Design review of a nanobody against a gammaproteobacterial phosphoribosyltransferase

Target, a phosphoribosyltransferase from Gammaproteobacteria (possibly a single domain of it): MLCGDPGADGLDLCPDCISSLPYNTIACPRCAMPLESTVSRICGACQKTPPIFQSAFALFRYEEPIRHLIHSLKFGARYPCGRLLGSLMAEKLAAIQEKPDAIVPVPLHPGRYRKRGFNQAVEIARTVSRRLDISLDLDSCRRIRATPAQAELPARQRRTNLRNAFSIDAAIEHRHVAVLDDVITTGATVKEMAAALHRAGVARVDVWACARA

Starting nanobody (VHH), numbered sequentially along the chain: QVQLQESGGGLVQAGGSLRLSCAASGRTISRYDVGWFRQAPGKEREFVATVSESGRFTVYADFVKGRFTLSRDNAKNMVYLQMNSLKPEDTAVYYCGALNVNDYGDGDSDYDYWGQGTQVTVSS

The predicted pose of the binder on its target:
């Protein structure tokens, strides 16, 4: 158990607990993939096929207790989790050399059993935006939802539904955007969103996440 | 493949206690986060509590703080929700759900498995 009491929000982390979290310190700068070597190098996959986004940052590896914190935020709508994760991210991101014009959180893709209307990426991004003094853009990117019948398709057919999953306001004027999500897994969602932003005229897209799987 | 079955629901007077159980079969739940949710008639399903795969981390909704205790026994493939000091507003169908810690998809993950639910009714 973290340093918090049972029945508390479970997020009161002491300095020793914070220092022992699974930070993603040896990672590919392009996609945030955890690396085994102490030498900071671009991973083999990014060398072969560079991602459409310029860089990626993930504060943690997707391991306990971070996995459970993200789970609690997603399904329990635990605002203190979002503030904690955002604060920890902002501390590391404060050293970036080129600040984006705006943070664009990945829009909600509703789960059947998550709290409706709650977007975990937005809650994390609010804190990052405030701490770094970077504009939070909640309006320019929409997720185009598949119909309920399309959502019931086999996995192969769902993969093709990722194409054109995002609509970007044609009036967007940001030149440099950070796309923010809670977890990068395959990267498919952030790749598609970055592609949509580039088509709308955004020159540089970086990806920021709490965790990289 | 994995079936979850809740039990322990029933009728109880306000101030009383119930212990809900979530029994898993077909596969061990040791690689799963397990959560309890509830749904009253006409309301959306709401989060009650969750426990990590290791049992080390628990989170409770604010409305149940201090009244409910969540525990798991991975050797028995069981999760328990002890509910004390029950109130009429706790009346709902209670569901357990399991989420594989390694299967989180593209950020669109729902729980992988759900039980059928058990009715809890708290009379005033």
């Amino acid at each position: 158990m973290l340093c918090g009491d049972p029945g508390a929000d479970g997020l009161d982390l002491c300095p020793d607990c914070i220092s022992s979290l699974p930070y993603n310190t040896i990672a590919c700068p392009r996609c945030a993939m955890p690396l085994e070597s102490t030498v900071s190098r671009i991973c083999g996959a990014c060398q072969k096929t560079p991602p459409i986004f310029q860089s990626a940052f993930a504060l943690f590896r997707y391991e306990e207790p971070i996995r459970h914190l993200i789970h609690s935020l997603k399904f329990g709508a635990r605002y203190p989790c979002g503030r904690l994760l955002g604060s920890l991210m902002a501390e590391k991101l404060a050293a970036i050399q080129e600040k984006p014009d705006a943070i664009v959180p990945v829009p909600l893709h509703p789960g059947r059993y998550r709290k409706r209307g709650f977007n975990q990426a937005v809650e994390i991004a609010r804190t990052v935006s405030r701490r770094l003094d970077i504009s939070l853009d909640l309006d320019s990117c929409r997720r185009i939802r598949a119909t309920p019948a399309q959502a019931e398709l086999p996995a192969r057919q769902r993969r093709t539904n990722l194409r054109n999953a995002f609509s970007i306001d044609a009036a967007i004027e940001h030149r440099h955007v950070a796309v923010l999500d809670d977890v990068i897994t395959t990267g498919a969602t952030v790749k598609e969103m970055a592609a949509a932003l580039h088509r709308a005229g955004v020159a540089r897209v970086d990806v920021w996440a709490c965790a990289r799987a | 493949q994995v079936q979850l079955q809740e039990s322990g629901g029933g009728l109880v007077q306000a101030g009383g206690s119930l212990r809900l159980s979530c029994a898993a079969s077909g596969r061990t739940i040791s690689r799963y986060d397990v959560g309890w949710f509830r749904q009253a008639p006409g309301k959306e399903r709401e989060f009650v509590a969750t426990v990590s795969e290791s049992g080390r981390f628990t989170v409770y909704a604010d409305f149940v703080k201090g009244r409910f205790t969540l525990s798991r026994d991975n050797a028995k493939n069981m999760v328990y929700l002890q509910m004390n000091s029950l109130k009429p507003e706790d009346t709902a169908v209670y569901y357990c759900g399991a989420l594989n810690v390694n299967d989180y998809g593209d950020g669109d993950s729902d729980y992988d498995y759900w039980g059928q639910g058990t009715q809890v009714t708290v009379s005033s």

All structures and binding outcomes described here are computational predictions, and none comes from an assay.

Round 1. The binder's valine 51 in CDR2 was changed to phenylalanine, and aspartate 110 in CDR3 to glutamate. The mutant was predicted to bind less avidly than the starting design, which remained the baseline. Neither had a reliable placement on the target, so no contacts could account for the difference.

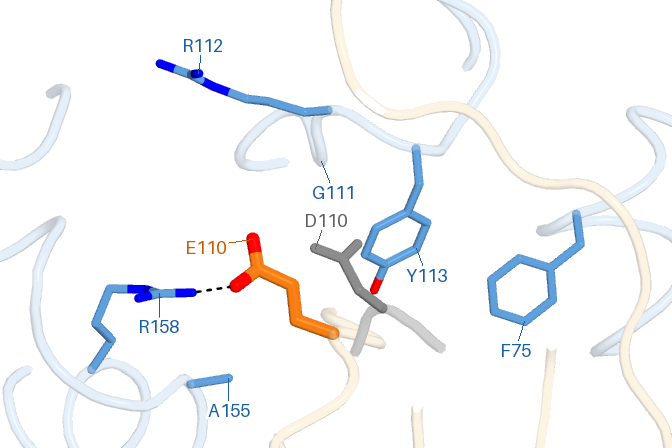
Aspartate 110 to glutamate near the target's Arg112 and Tyr113, with the old side chain gray, the new one orange and target residues blue. Each close-up shows one of several predicted models, with close polar atoms joined by dashes; the description keeps to bonds found in a majority of the models.

Round 2. Threonine 58 in CDR2 was changed to leucine. Predicted binding worsened. The change traded a small polar side chain for a larger hydrophobic one, but the binding mode stayed too uncertain to show why that mattered.

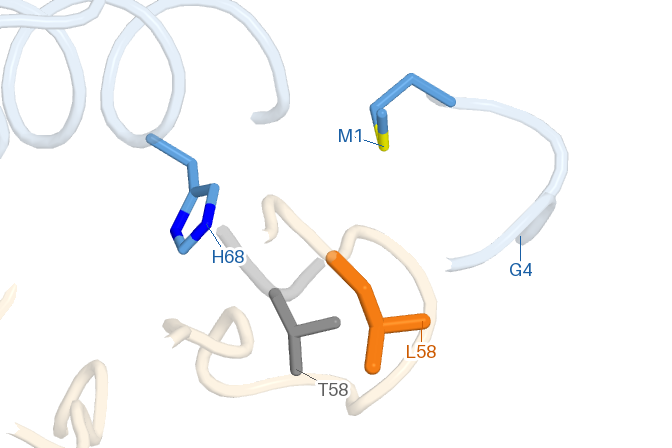
Threonine 58 to leucine, with the target's Met1, Gly4 and His68.

Round 3. Serine 52 was changed to lysine and serine 54 to isoleucine in CDR2, along with leucine 99 to glutamine in CDR3. The variant's computed affinity came out behind the baseline's. CDR2 gained bulk and positive charge, but there was no trustworthy interface in which to judge either.

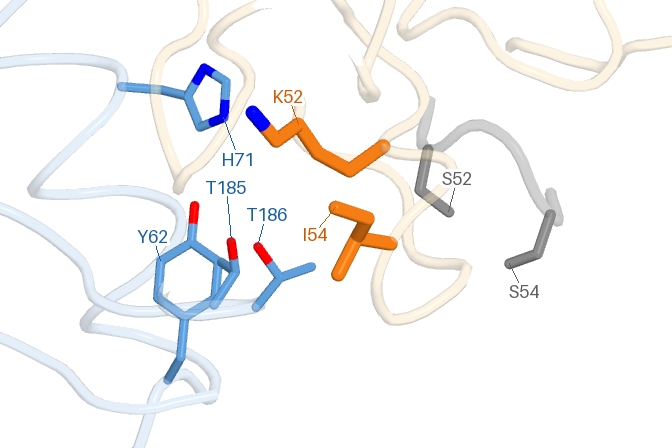
Serine 52 to lysine and serine 54 to isoleucine, with the target's Tyr62, His71 and Thr185, the old binder overlaid on the new pose.

Round 4. Serine 52 was changed to aspartate and aspartate 110 to phenylalanine. The pair left the modelled hold on the target looser. In effect, a negative charge moved from CDR3 to CDR2 and an aromatic ring took its place, without the binder settling into a defined position.

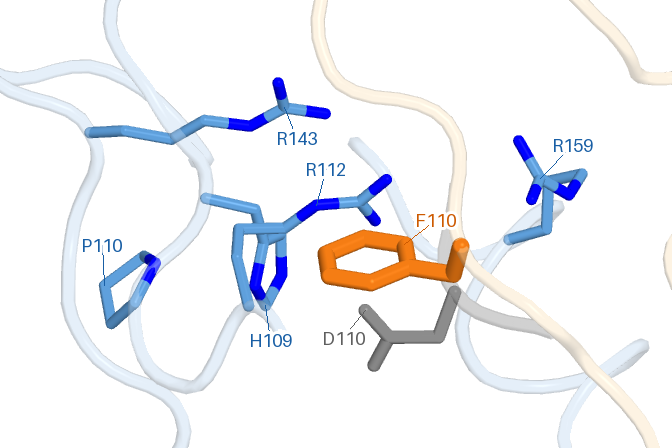
Aspartate 110 to phenylalanine, with the target's His109, Arg112 and Arg143, the old binder overlaid on the new pose.

Round 5. Valine 59 in CDR2 was changed to glutamine. This binder underperformed the baseline in the prediction. A compact hydrophobic group gave way to a flexible amide, and with the pose unresolved, the cause of the loss stayed open.

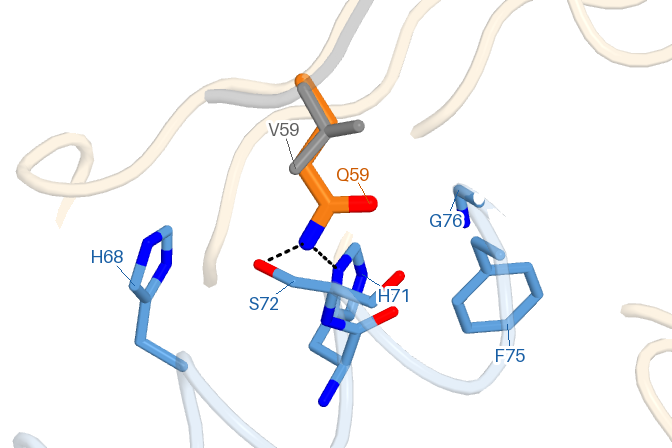
Valine 59 to glutamine, with the target's His71, Ser72 and Phe75, the old binder overlaid on the new pose.

Round 6. CDR2 took three changes: serine 54 to aspartate, phenylalanine 57 to tryptophan and valine 59 to histidine. The mutant was expected to bind less avidly than the baseline. The larger rings and added acid produced no dependable contacts to interpret.

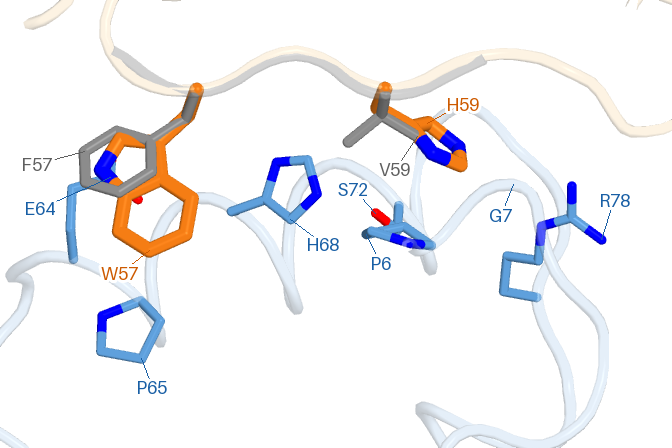
Phenylalanine 57 to tryptophan and valine 59 to histidine, with the target's Glu64, His68 and Ser72, the old binder overlaid on the new pose.

Round 7. Serine 52 was changed to aspartate and arginine 56 to glycine in CDR2, with tyrosine 104 to tryptophan in CDR3. Computed binding worsened. CDR2 became more negative and CDR3 bulkier, but the uncertain docking offered no explanation.

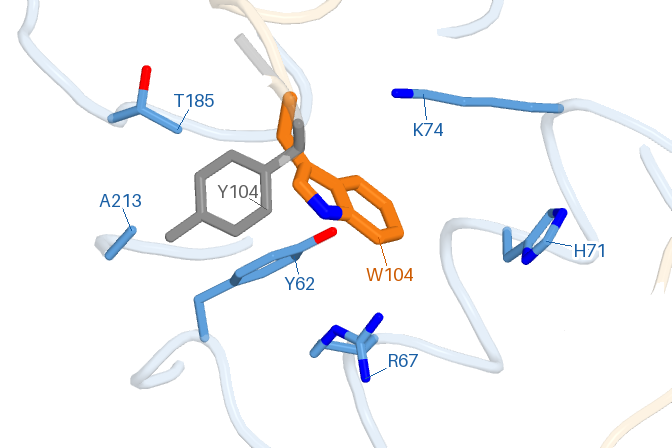
Tyrosine 104 to tryptophan, with the target's Tyr62, Arg67 and Thr185.

Round 8. In CDR3, valine 101 was changed to tryptophan and aspartate 108 to threonine. Predicted affinity came out behind the baseline's. Adding a large ring and removing a charge still gave no reliable pose, and the starting sequence remained the baseline.

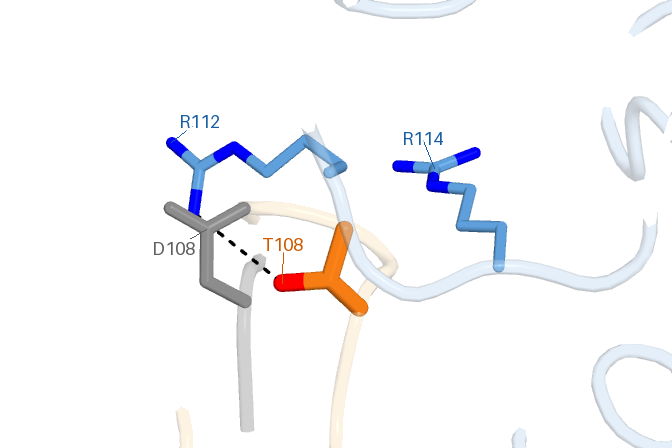
Aspartate 108 to threonine, with the target's Arg112 and Arg114, the old binder overlaid on the new pose.

Round 9. Phenylalanine 57 in CDR2 was changed to tyrosine, and tyrosine 111 in CDR3 to phenylalanine. The pair left the predicted hold far tighter and formed the new baseline. The binder now had a well-defined pose, with Tyr57 lying against the target's Leu2, Glu64, Pro65 and His68, and Phe111 against the target's Phe75. A hydroxyl plausibly suited the partly polar first patch, and a plain ring the hydrophobic second one, though neither change was tested alone.

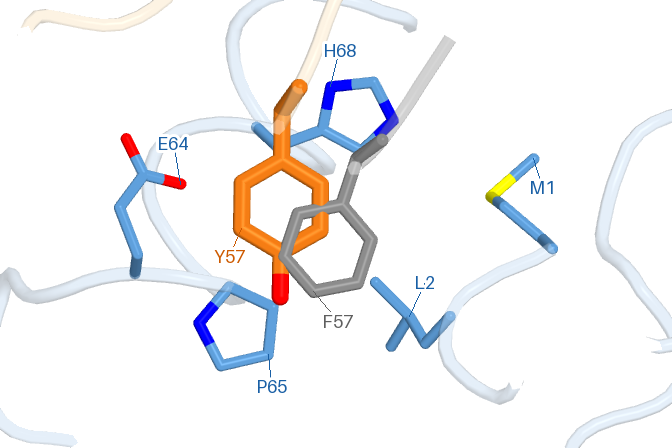
Phenylalanine 57 to tyrosine, with the target's Leu2, Glu64, Pro65 and His68.

Round 10. Threonine 58 in CDR2 was changed to leucine, with glycine 107 to threonine and aspartate 110 to leucine in CDR3. This binder was predicted to underperform the baseline by a wide margin. Before, Thr58 had grazed the target's His68, Gly107 had brushed its Asp182, Val183 and Thr185, and Asp110 had formed a salt bridge with its Arg112. Afterwards the pose was no longer reliable. Losing the charge pair was one plausible cause, but either of the other changes could have contributed.

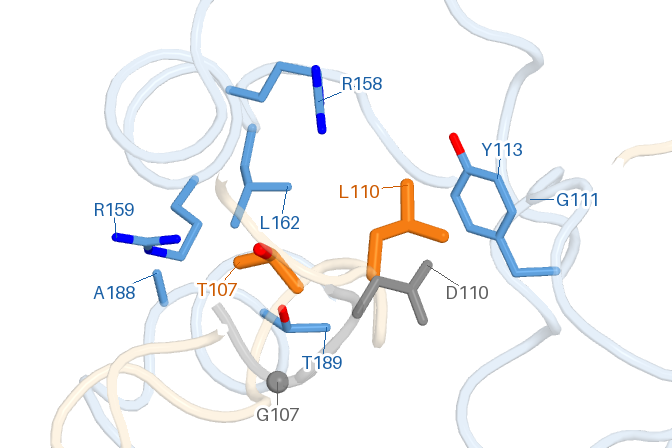
Aspartate 110 to leucine and glycine 107 to threonine, with the target's Tyr113, Arg158 and Arg159.

Round 11. Threonine 28 in CDR1 was changed to serine, tyrosine 57 back to phenylalanine, and aspartate 106 in CDR3 to asparagine. The mutant was predicted to bind less avidly than the baseline. Asp106 had hydrogen-bonded to the backbone of the target's Ala188 and Thr189, an arrangement that typically suits a carboxylate. In a shifted pose, the neutral Asn106 bonded to the target's Thr185 and Thr186 instead. Phe57 kept the target's Glu64 and His68 and reached Met1, but lost Leu2 and Pro65, while the binder's Ser109 lost its hydrogen bond to the target's Lys74. Position 28 made no lasting contact either way, so the other two changes seemed likelier causes.

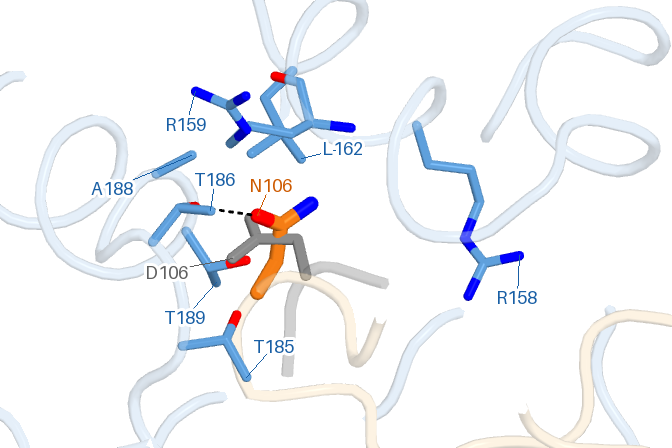
Aspartate 106 to asparagine, with the target's Thr185, Thr186, Ala188 and Thr189.

Round 12. In CDR3, tyrosine 104 was changed to methionine and aspartate 106 to leucine. Modelled binding worsened. Tyr104 had rested against the target's Tyr62, Arg67 and Thr185, whereas Met104 found no stable partner. Leu106, whose side chain cannot hydrogen-bond, only skimmed the target's Arg159, Thr185 and Thr186. The binder also lost the backbone bond from Gly105 to the target's Thr185 and the contact of Tyr57 with the target's Leu2. Together these losses suggested that this stretch of CDR3 served as an anchor.

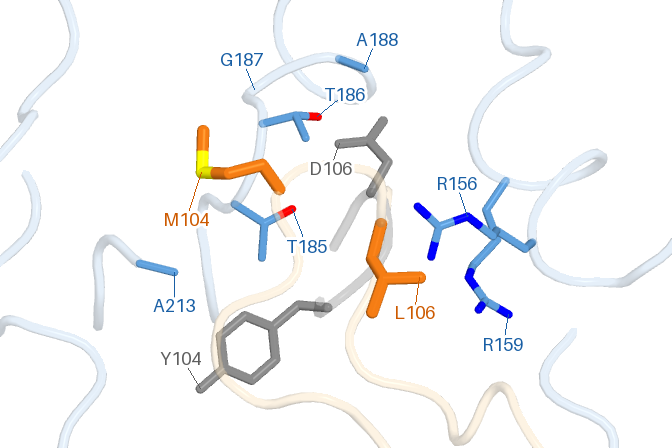
Aspartate 106 to leucine and tyrosine 104 to methionine, with the target's Arg159, Thr185, Thr186 and Ala188.

Round 13. In CDR3, glycine 107 was changed to aspartate and serine 109 to glutamate. Computed affinity came out ahead, and both changes entered the baseline. Where glycine had made only glancing contacts, Asp107 lay against the target's His109 and formed a salt bridge with its Arg143. Glu109 gave up serine's hydrogen bond to the target's Lys74 and just reached that residue, Arg112 and Tyr113. Extra negative charge probably suited this basic surface, enough to outweigh losing the binder's Asp62 salt bridge to the target's Arg78 and its Tyr57 contact with Leu2.

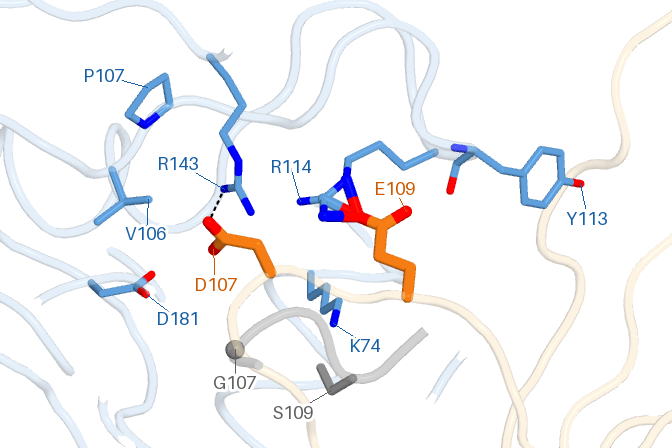
Glycine 107 to aspartate and serine 109 to glutamate, with the target's Lys74, Tyr113 and Arg143.

Round 14. Asparagine 100 in CDR3 was changed to aspartate. This left the predicted hold tighter, and the change was carried forward. Neither side chain touched the target consistently. Further along the loop, however, Asp108 gained contact with the target's His109 and a salt bridge to its Arg143, and Glu109 paired with the target's Arg158. The benefit therefore appeared indirect, perhaps arising from the loop's shape or overall charge.

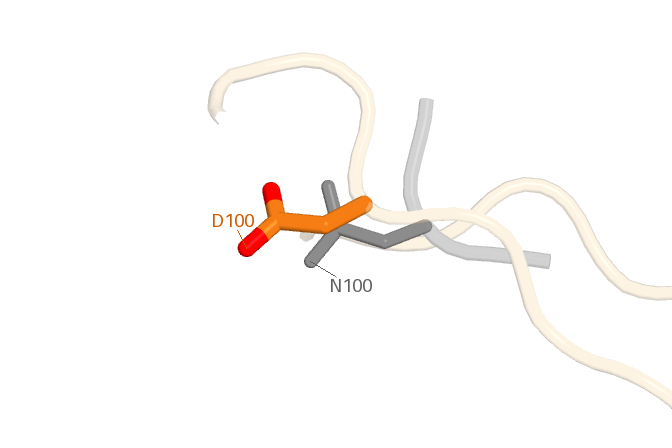
Asparagine 100 to aspartate, with no target residue near enough to be drawn.

Round 15. Aspartate 33 in CDR1 was changed to glutamate, tyrosine 57 to phenylalanine, and aspartate 108 to proline. This binder underperformed the baseline in the model. Asp33 had formed a salt bridge with the target's Arg67. In a shifted pose, the longer Glu33 hydrogen-bonded to the target's His71 but sat near the like charge of its Glu64. Pro108 exchanged the target's His109 and Arg143 for packing against Val183 and Thr185, while Phe57 kept tyrosine's partners and added the target's Gly4. The binder's Glu109 switched from the target's Arg158 to Arg114, and Asp110 lost a salt bridge to the target's Lys74. The net loss of charge pairs offered a plausible explanation.

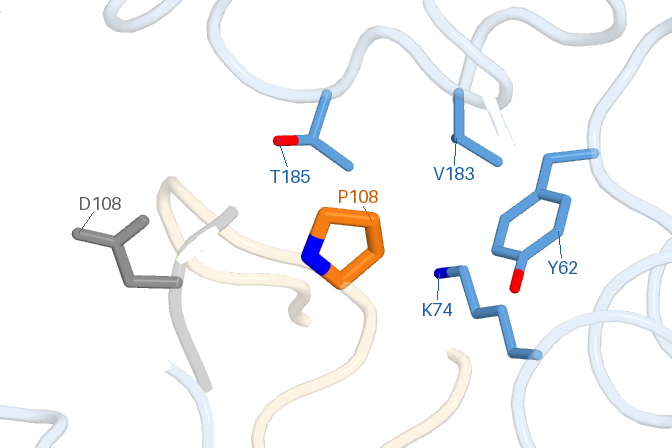
Aspartate 108 to proline, with the target's Val183 and Thr185, the old binder overlaid on the new pose.

Round 16. Glycine 105 in CDR3 was changed to tyrosine. The mutant was expected to bind far less avidly than the baseline. Glycine's backbone had hydrogen-bonded to the target's Thr185, whereas tyrosine only grazed its Lys74. The pose shifted, pulling framework residues Phe37 and Arg45 off the target's Tyr113, and Asp108 off the target's His109. New contacts with the target's His71, Lys74 and Phe75 did not compensate. The loop probably needed glycine's small size or backbone freedom to seat itself.

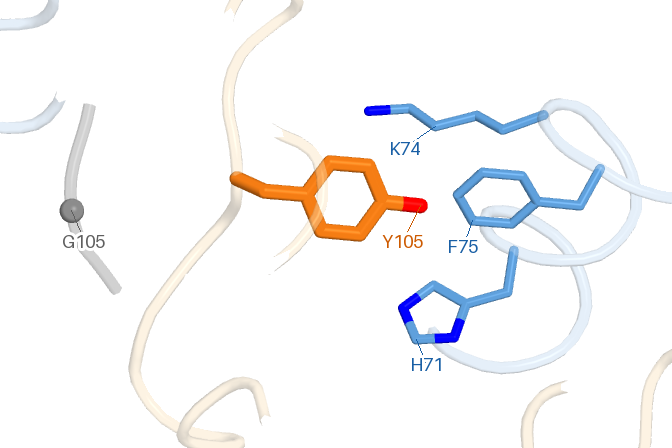
Glycine 105 to tyrosine, with the target's His71, Lys74 and Phe75, the old binder overlaid on the new pose.

Round 17. Serine 52 was changed to glycine, tyrosine 104 to leucine, and aspartate 110 to glutamate. Predicted binding improved, and all three joined the baseline. Gly52, like serine, only brushed the target's Glu64, but the binder's Glu53 and Ser54 gained backbone hydrogen bonds to it, and the like-charge clash of Glu53 with it disappeared. Glycine may have let CDR2 settle more closely. Leu104 kept the packing against the target's Tyr62 and Thr185, without tyrosine's hydrogen bond to Arg67. Glu110 retained only the target's Tyr113, losing Phe75 and salt bridges to Lys74 and Arg114, while Glu109 lost the target's Arg158. The CDR2 gains seemed the best explanation, although no change was isolated.

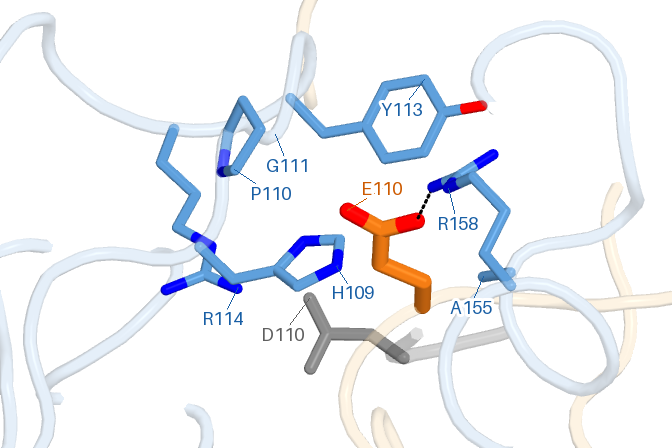
Aspartate 110 to glutamate, with the target's Tyr113, Arg114 and Arg158.

Round 18. Threonine 50 in CDR2 was changed to histidine, and aspartate 107 to threonine. Computed affinity came out behind the baseline's. His50 turned a faint contact with the target's His71 into packing and a hydrogen bond, while Thr107 left the target's His109 for Arg159. The binder's Asp108 and Asp112 also gained salt bridges to the target's Arg114 and Arg156, respectively. The contacts did not explain the decline, though removing an acid from beside a basic surface may have played a part.

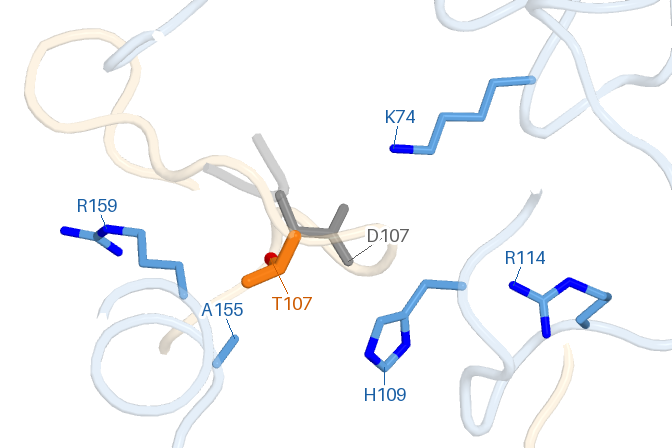
Aspartate 107 to threonine, with the target's His109, Arg114 and Arg159.

The best design came from round 17. It had a confidently modelled interface and was predicted to bind far better than the start, having acquired Gly52, Tyr57, Asp100, Leu104, Asp107, Glu109, Glu110 and Phe111.

Final sequence: QVQLQESGGGLVQAGGSLRLSCAASGRTISRYDVGWFRQAPGKEREFVATVGESGRYTVYADFVKGRFTLSRDNAKNMVYLQMNSLKPEDTAVYYCGALDVNDLGDDDEEFDYWGQGTQVTVSS

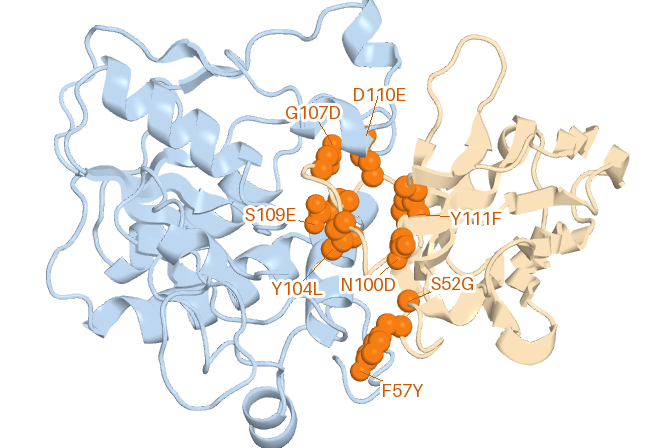
The whole final complex, with the target pale blue, the binder pale orange and side chains that differ from the start as orange spheres.

Around the target's Glu64 to Ser72, the predictions favored a close-fitting CDR2, with Gly52, backbone hydrogen bonds from residues 53 and 54 to Glu64, Tyr57 against Pro65 and His68, and Val59 against His71 and Ser72. The binder's Asp33 and Glu53 paired with the target's Arg67. Hydrophobic packing came from the binder's Phe47 and Phe111 on the target's Phe75, and from framework residues Phe37, Arg45 and Trp114 around the target's Tyr113.

In CDR3, they favored a side chain at 104 that packed against the target's Tyr62 and Thr185, as leucine and tyrosine did but methionine did not. Glycine at 105 bonded to the target's Thr185, and aspartate at 106 to its Thr186. Acids at 107 to 110 faced the target's basic surface around Lys74 and His109, supported indirectly by Asp100. Their partners varied between models, so overall charge looked more dependable than any one salt bridge.

The predictions weighed most clearly against a bulky residue at 105. Every variant that removed an acid from positions 106 to 110 also fared worse, though always alongside other changes. Added negative charge called for care near the target's own acids, since the final binder still placed Asp33 close to the target's Glu64 and Glu109 close to its Asp182.